Tuning a nanobody against a DUF1826 protein

The surface this nanobody covers is a largely hydrophobic patch, made of two helical stretches and their adjoining loops, with acidic side chains around the rim. It belongs to a DUF1826 domain-containing protein from Chromobacteriaceae, and the sequence used here may be just one domain of it.

Target: MTIAANRYASARLSDNLADLAAIFDPNVELCLYRRPPIADIAGYLCRAGRDGLPGLGWRRVLTPGEAVDAPLADLPGREALYADIAWLCDLYATLTGCDRVGARLEVLSGAMCPRFHVDRIGLRLLCCYQGPGTEWLPDAAADRARLGVDTQSGLVRDAAAIGRALPFSVLLLKGAGWPGANGGAIHRSPAPAPGEPRVLLALDAVC

Starting nanobody: QVQLQESGGGLVQPGGSLRLSCAASGTSVSSWGMGWYRQAPGKERELVASIFRRDYPLYAESVEGRFTISRDNVKNTLYLQMNSLKPEDTAMYYCRDYRKNSWGQGTQVTVSS

The predicted pose of the binder on its target:
């Protein structure tokens, strides 16, 4: 499949990890690194899902290079999940320059934030391991004045421009706290399908 | 005022090597992150390599294994060692300081028989 050219400069999509450096472009609000599913992780979540995926609410402050030691069920593929979380933590710390990373691994049965919004923090990393990924609205397709309006009528100028991350994609989202940000990345949570909870990793700076 | 000055470009045969330099003033090459970009005629500017704090590099897939980004904090200079050069590496090469979003003026690299 040919990767469609990104017509909206504020969202940078790529199959190449190095292109995450586009997050430093002032006109870029978000970057998405598309990567193939990691079979051992998908297998782990499938197996753990048969027991209802314990409410993970898992939260930890990680240091780059630190092994992940969360109390997840000891099933095949768990160590691949730990390794990927540690790797994403290292990547995030590298891009932000922060020495400590707040990590959350969530199991979500409903849309937490179904309205389009902008985070208040500087930069967030998201990776959805299972279920539908985060949706975003590129700046050129939006009327930001409508973000605070109840219905958000008129917010979306071009609905075809709304993007969605596939599972395992790595998404970087600027928030309003990013130095020099032009308002930050407009995004929302999709609703999971019935019986298909989302498994979401979120990384934030602890500086 | 940030100033970035690239040098080291030139004409080289396929399979050859070049080392690009980017002398910085008004910013430290080690403060956050820097990168090398390139632009061929008729194409968009593209990332070649980045280096971040703790000397952590990221490379475009097309150059990984052939190019090495590095920096010298004493000389305040960013480098790009380019080995096994190919005709498709022909481009104007620019350095960039991510903290200040500043660019150099570029140095031409031409790889041809």
């Amino acid at each position: 499949m040919t990767i469609a050219a990104n017509r909206y400069a504020s969202a940078r999509l790529s199959d190449n990890l190095a292109d995450l450096a586009a997050i430093f472009d002032p006109n870029v609000e978000l970057c998405l690194y598309r990567r193939p599913p990691i079979a051992d992780i998908a297998g782990y979540l499938c197996r753990a899902g048969r027991d209802g995926l314990p409410g993970l609410g898992w939260r930890r402050v990680l240091t780059p290079g630190e092994a992940v030691d969360a109390p997840l069920a000891d099933l095949p593929g768990r160590e691949a999940l730990y390794a990927d979380i540690a790797w994403l933590c290292d990547l995030y710390a590298t891009l932000t320059g922060c020495d400590r990373v707040g990590a959350r691994l969530e199991v979500l049965s409903g849309a937490m934030c179904p309205r389009f919004h902008v985070d208040r923090i500087g930069l967030r990393l998201l990776c959805c391991y299972q279920g539908p990924g985060t949706e975003w609205l590129p700046d050129a397709a939006a009327d930001r004045a409508r973000l605070g309006v109840d219905t958000q009528s008129g917010l979306v100028r071009d609905a075809a421009a709304i993007g969605r991350a596939l599972p395992f994609s790595v998404l970087l989202l600027k928030g309003a706290g990013w130095p020099g940000a032009n308002g930050g990345a407009i995004h929302r949570s999709p609703a999971p399908a019935p019986g298909e909870p989302r498994v979401l990793l979120a990384l934030d700076a602890v500086c | 005022q940030v100033q970035l000055q690239e040098s080291g470009g030139g004409l080289v045969q396929p399979g050859g090597s070049l080392r690009l330099s980017c002398a910085a003033s008004g910013t430290s090459v080690s403060s956050w992150g820097m990168g090398w970009y390139r632009q061929a005629p008729g194409k968009e500017r593209e990332l070649v390599a980045s280096i971040f704090r703790r000397d952590y590099p990221l490379y475009a897939e097309s150059v990984e294994g052939r190019f090495t980004i590095s920096r010298d904090n004493v000389k305040n200079t960013l480098y790009l060692q380019m080995n096994s050069l190919k005709p498709e590496d022909t481009a104007m090469y620019y350095c960039r300081d991510y903290r200040k979003n500043s660019w150099g003026q570029g140095t031409q690299v031409t790889v041809s028989s």

Residues are numbered sequentially along each chain, with no antibody numbering scheme. All structures and binding effects here are computed, and none has been checked by experiment.

At the start, the binder's CDR2 lies across the target's L17, A18, F24, T94, L95 and G97. CDR1 reaches L95, CDR3 meets F24, and the binder's framework residue L47 rests on A18. Each variant is made from, and compared with, the working design, meaning the best one so far.

Q: The binder's R54 in CDR2 grazes the target's A93, C98 and D99, while Y98 in CDR3 rests against the target's F24. What do R54F and Y98I do together?

A: Predicted affinity falls sharply, and the binder has no reliable placement. Isoleucine may be a poor substitute for a flat ring beside F24, but the two changes cannot be separated.

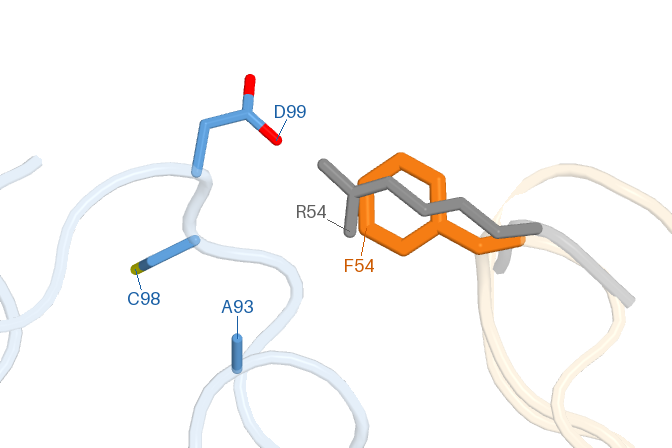
R54F near the target's A93, C98 and D99, with the variant laid onto the earlier pose, the old side chain gray, the new one orange and target residues blue. Dashes in these pictures mark polar contacts in a single prediction; the text counts only contacts that most of the models share.

Q: In CDR3, R96 lies against the target's F24 and hydrogen-bonds to its backbone. What happens with R96E?

A: The modelled interaction gets much weaker, with no trustworthy pose. Glutamate cannot donate that hydrogen bond, and it probably brings negative charge too close to the target's D25.

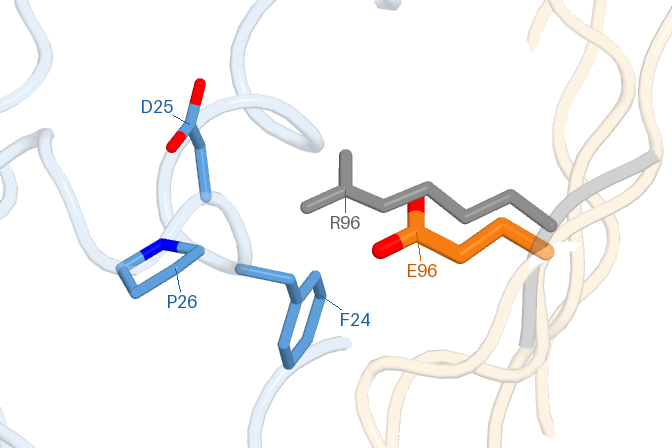
R96E with the target's F24, D25 and P26.

Q: How does R96Y fare, putting a ring where the arginine meets the side chain and backbone of F24?

A: The predicted effect is strongly negative, and the pose is again uncertain. Since a neutral replacement also suffers, the likely issue is losing arginine's flexible reach and positively charged, hydrogen-bonding tip.

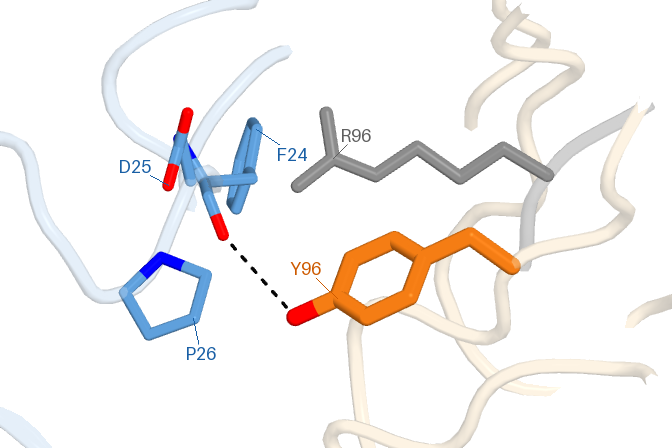
R96Y beside the target's F24, D25 and P26.

Q: L58 in CDR2 touches the target's L17 and A18, and R54 skims A93, C98 and D99. What comes of R54P with L58I?

A: Predicted affinity falls. I58 keeps A18 but loses L17, and P54 makes no lasting contact. Leucine's shape may fit this helix better, though proline could also be straining the loop.

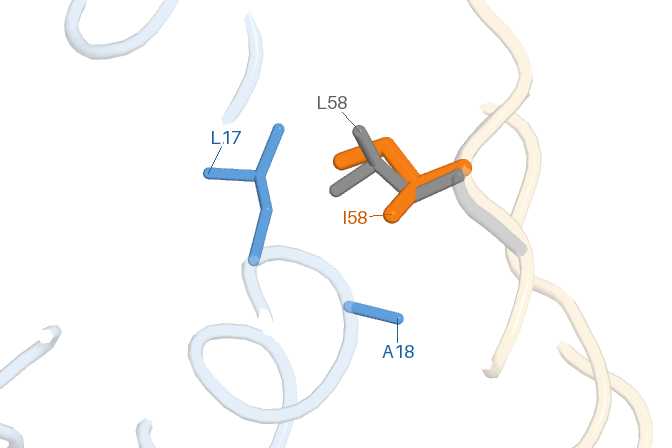
L58I with the target's L17 and A18.

Q: Y56 in CDR2 leans on the target's T94. What if Y56S is paired with R54F, at the fringe near A93, C98 and D99?

A: The modelled interaction gets weaker, and the binder's position becomes doubtful. Serine may be too short to cover T94, but the phenylalanine could contribute as well.

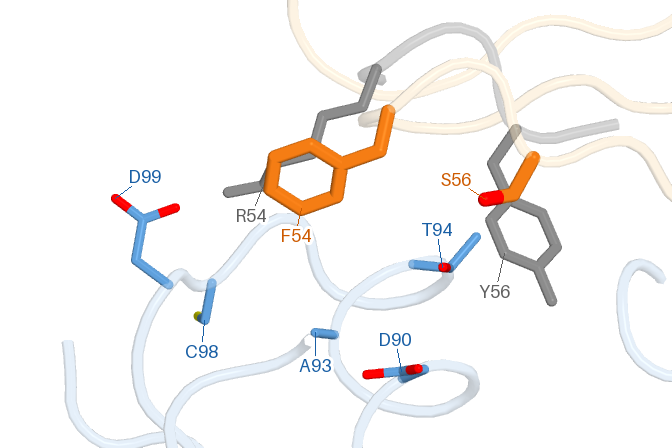
R54F and Y56S with the target's D90, A93, T94, C98 and D99.

Q: What about R54S and Y98D, replacing the arginine that brushes A93, C98 and D99 and the ring that meets F24?

A: Predicted affinity drops steeply, and no dependable pose emerges. An aspartate against the hydrophobic F24 is a plausible cause, although this variant does not isolate it.

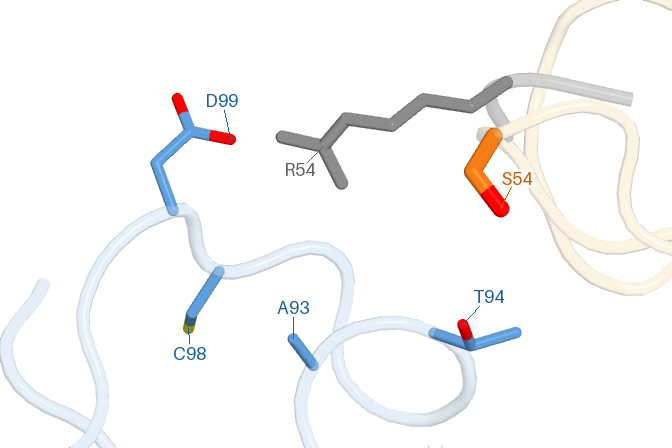
R54S near the target's A93, T94, C98 and D99, with the variant laid onto the earlier pose.

Q: W32 in CDR1 hydrogen-bonds to the backbone of the target's L95, and S50 in CDR2 only just reaches A21. What follows from W32V plus S50W?

A: Predicted affinity is about the same, so the working design stands. V32 has no stable contact, while W50 hydrogen-bonds to the A18 backbone and nestles against A18, A21 and L95.

The pose also shifts. The binder's F52 trades F24 and L95 for L91, R53 gains hydrogen bonds to the backbones of T94 and C98, and R96 loses its bond to F24. Gains and losses appear to cancel.

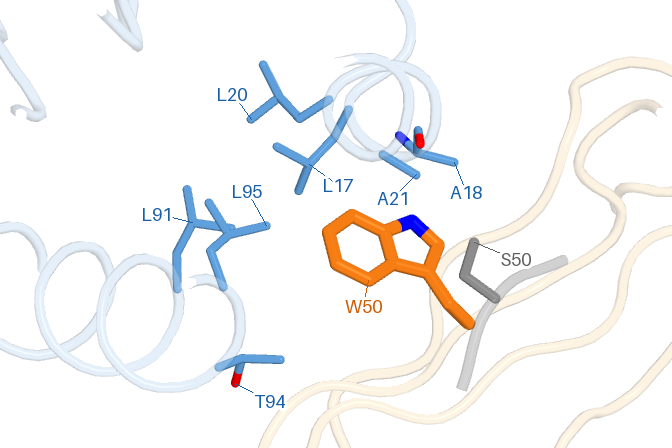
S50W among the target's L17, A18, L20, A21, L91, T94 and L95.

Q: In CDR2, F52 sits against the target's F24, T94 and L95, and R53 lies along G97, hydrogen-bonding to its backbone. How do F52S and R53Y play out?

A: The predicted effect is negative and large, with no credible placement. Removing a central ring probably leaves hydrophobic surface uncovered, and the bond to G97 may go too. Either could account for the result.

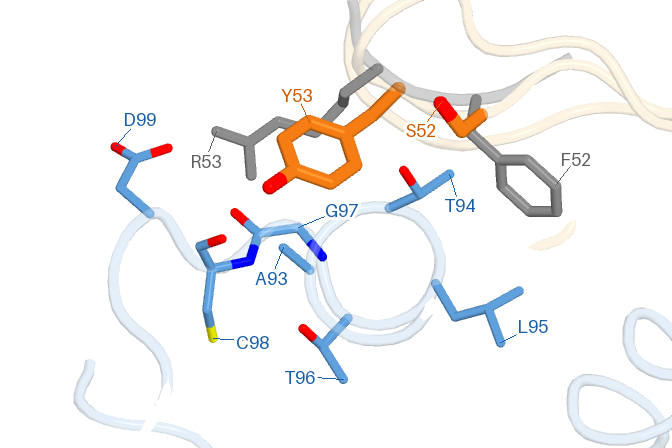
F52S and R53Y by the target's A93 through D99, with the variant laid onto the earlier pose.

Q: S50 has a glancing contact with the target's A21, and L58 covers L17 and A18. What is the effect of S50G with L58M?

A: Predicted affinity falls, and the pose is unreliable. Both changes add flexibility, which might loosen the fit, but there are no dependable contacts to explain it.

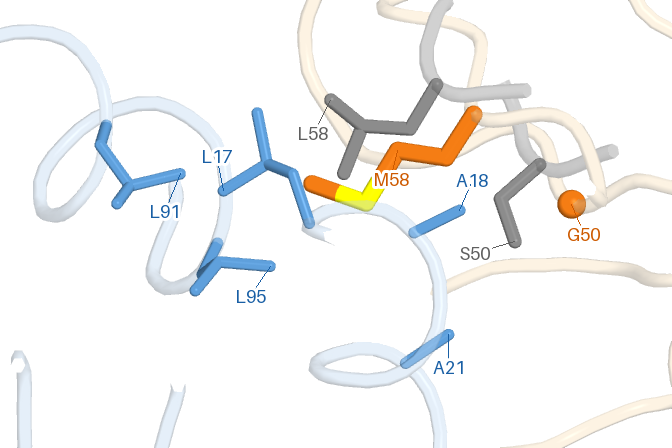
S50G and L58M with the target's L17, A18, A21, L91 and L95.

Q: W32 bonds to the target's L95 backbone, and Y56 rests on T94. Where do W32F and Y56R take the design?

A: The modelled interaction gets much stronger, and this becomes the working design. F32 gives up the hydrogen bond but settles against F24, L95 and T96. R56 still touches T94, now hydrogen-bonds to it, and forms a salt bridge with D90. A nonpolar ring seems to suit the hydrophobic patch and a positive charge the acidic rim, though the credit cannot be divided.

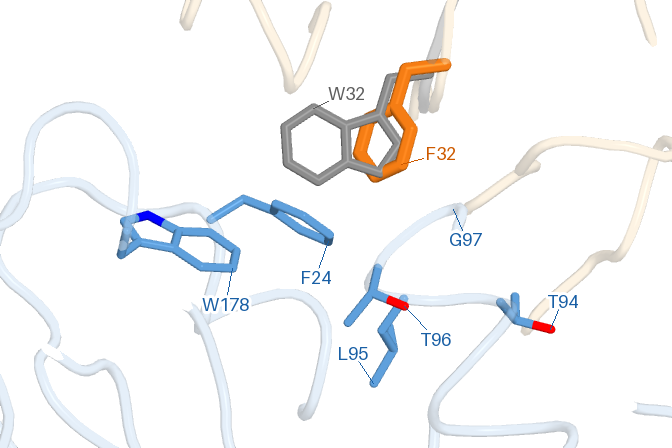
W32F with the target's F24, T94, L95, T96, G97 and W178.

Q: With F32 and R56 carried forward, R96 holds the target's F24 as before and also forms a salt bridge with D25. S50 still grazes A21. What do S50V and R96W do?

A: Predicted affinity plunges, leaving no convincing pose. Tryptophan cannot make the salt bridge, which fits the earlier R96 results, though valine may play a part.

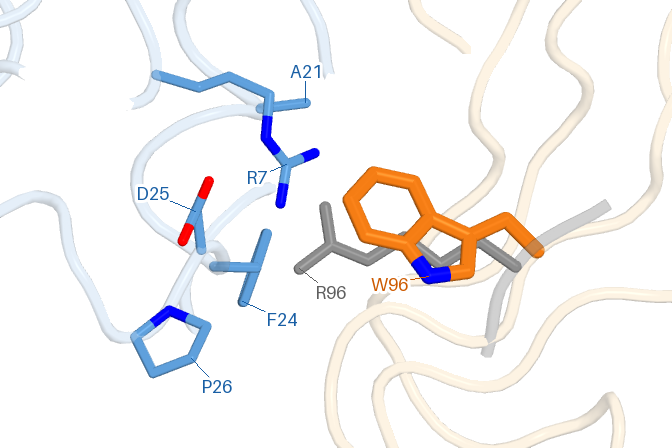
R96W with the target's R7, A21, F24, D25 and P26.

Q: What does Y98W do alone, enlarging the binder's ring that lies against the target's F24?

A: The modelled interaction gets far weaker, and the binder's placement is uncertain. Being aromatic is evidently not enough, so the site probably depends on tyrosine's particular size and shape.

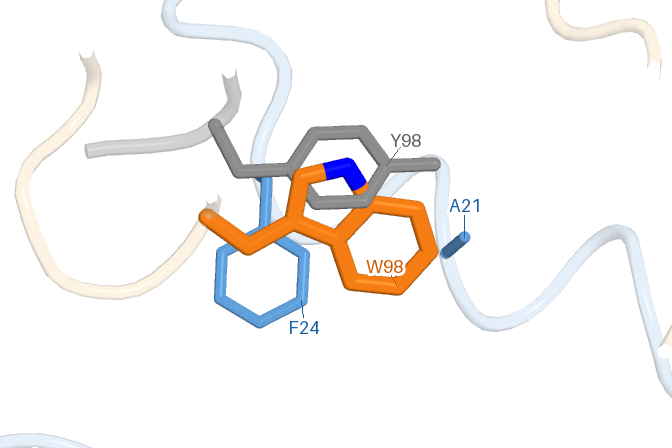
Y98W with the target's A21 and F24.

Q: How does the design respond to S50P and Y98R, changing the serine near the target's A21 and the ring on F24?

A: The predicted effect is heavily negative. The binder adopts a different pose, in which neither new residue keeps a consistent contact. Losing the tyrosine may unseat it, or proline may distort the start of CDR2.

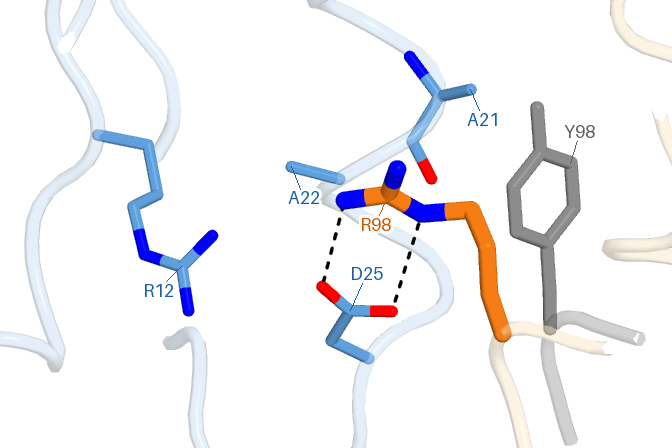
Y98R with the target's R12, A21, A22 and D25, with the old binder laid onto the new pose.

Q: The binder's F32 touches the target's F24, L95 and T96. What does adding a hydroxyl with F32Y do?

A: Predicted affinity falls. Y32 retains only F24, and the binder's R96 loses its hydrogen bond to the F24 backbone. The hydroxyl probably fits poorly in this snug spot and nudges the ring away.

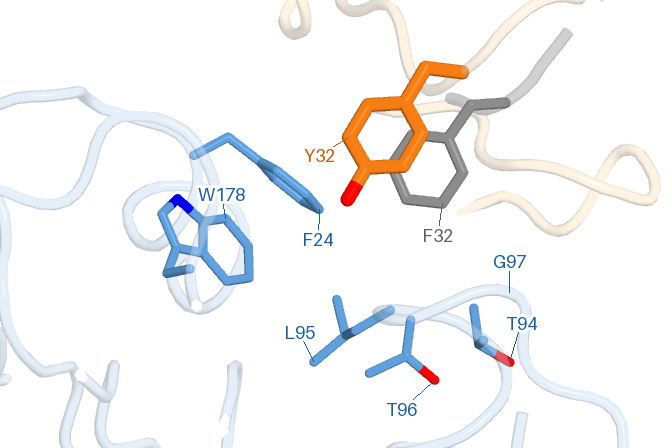
F32Y with the target's F24, T94, L95, T96, G97 and W178.

Q: R56 pairs with the target's D90 and both touches and hydrogen-bonds to T94, while Y98 meets F24. What happens with R56F and Y98L?

A: The modelled interaction weakens greatly. F56 still touches T94 and L98 still touches F24, but the salt bridge and hydrogen bond at position 56 are gone. Those losses may matter, as may the missing tyrosine.

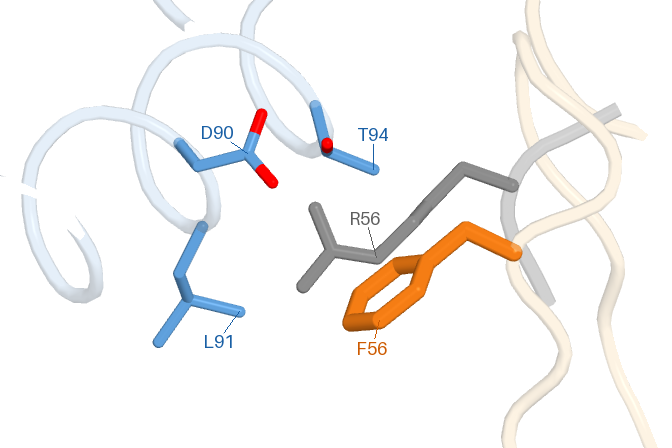
R56F with the target's D90, L91 and T94.

Q: The binder's F52 lies against the target's F24, T94 and L95. What does adding a hydroxyl with F52Y do?

A: Predicted affinity rises sharply, and the change is kept. Y52 touches the same residues, and the binder's Y98 gains a contact with A21. A subtly better fit is possible, but the contacts do not fully explain so large a gain.

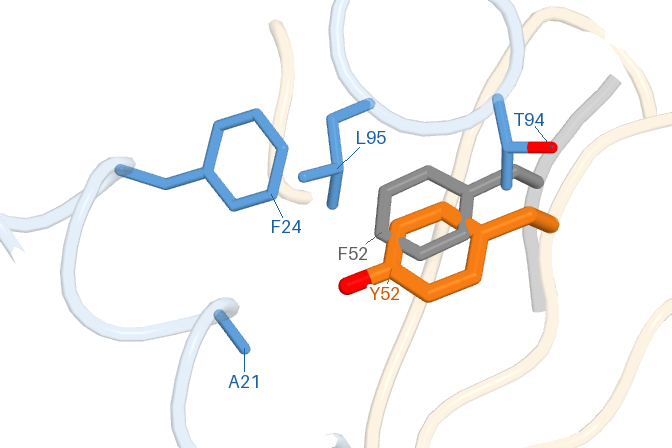
F52Y with the target's A21, F24, T94 and L95.

The best design overall carries W32F, F52Y and Y56R. Its predicted binding is far stronger than the start's, and its interface is modelled with confidence.

Final nanobody: QVQLQESGGGLVQPGGSLRLSCAASGTSVSSFGMGWYRQAPGKERELVASIYRRDRPLYAESVEGRFTISRDNVKNTLYLQMNSLKPEDTAMYYCRDYRKNSWGQGTQVTVSS

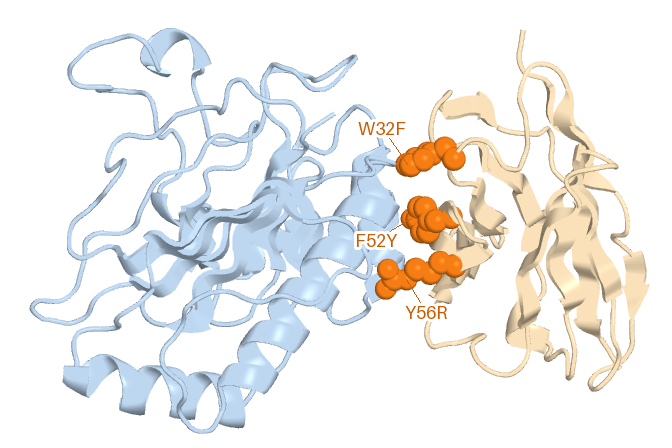
The final complex, with the target pale blue, the binder pale orange and the side chains that differ from the start as orange spheres.

For this target, the predictions favor aromatic rings over the patch around F24 and L95, each of a particular kind: phenylalanine at binder position 32, and tyrosine at 52 and 98. The same added hydroxyl is predicted to help at 52 and hurt at 32.

Around the rim they favor arginine. In the final model, the binder's R56 pairs with D90 and bonds to T94, R53 pairs with D99 and bonds to the G97 backbone, and R96 pairs with D25 and bonds to the F24 backbone. The binder's L47 and L58 cover A18, with L58 also reaching L17, and N101 touches P26.

The predictions argue most strongly against replacing R96 or Y98, since every variant that does so fares far worse. Shrinking 52 or 56 to serine, or altering R53, R54 or L58, also looks unpromising, though those changes appear only in pairs, and no variant that replaces S50 brings a predicted gain.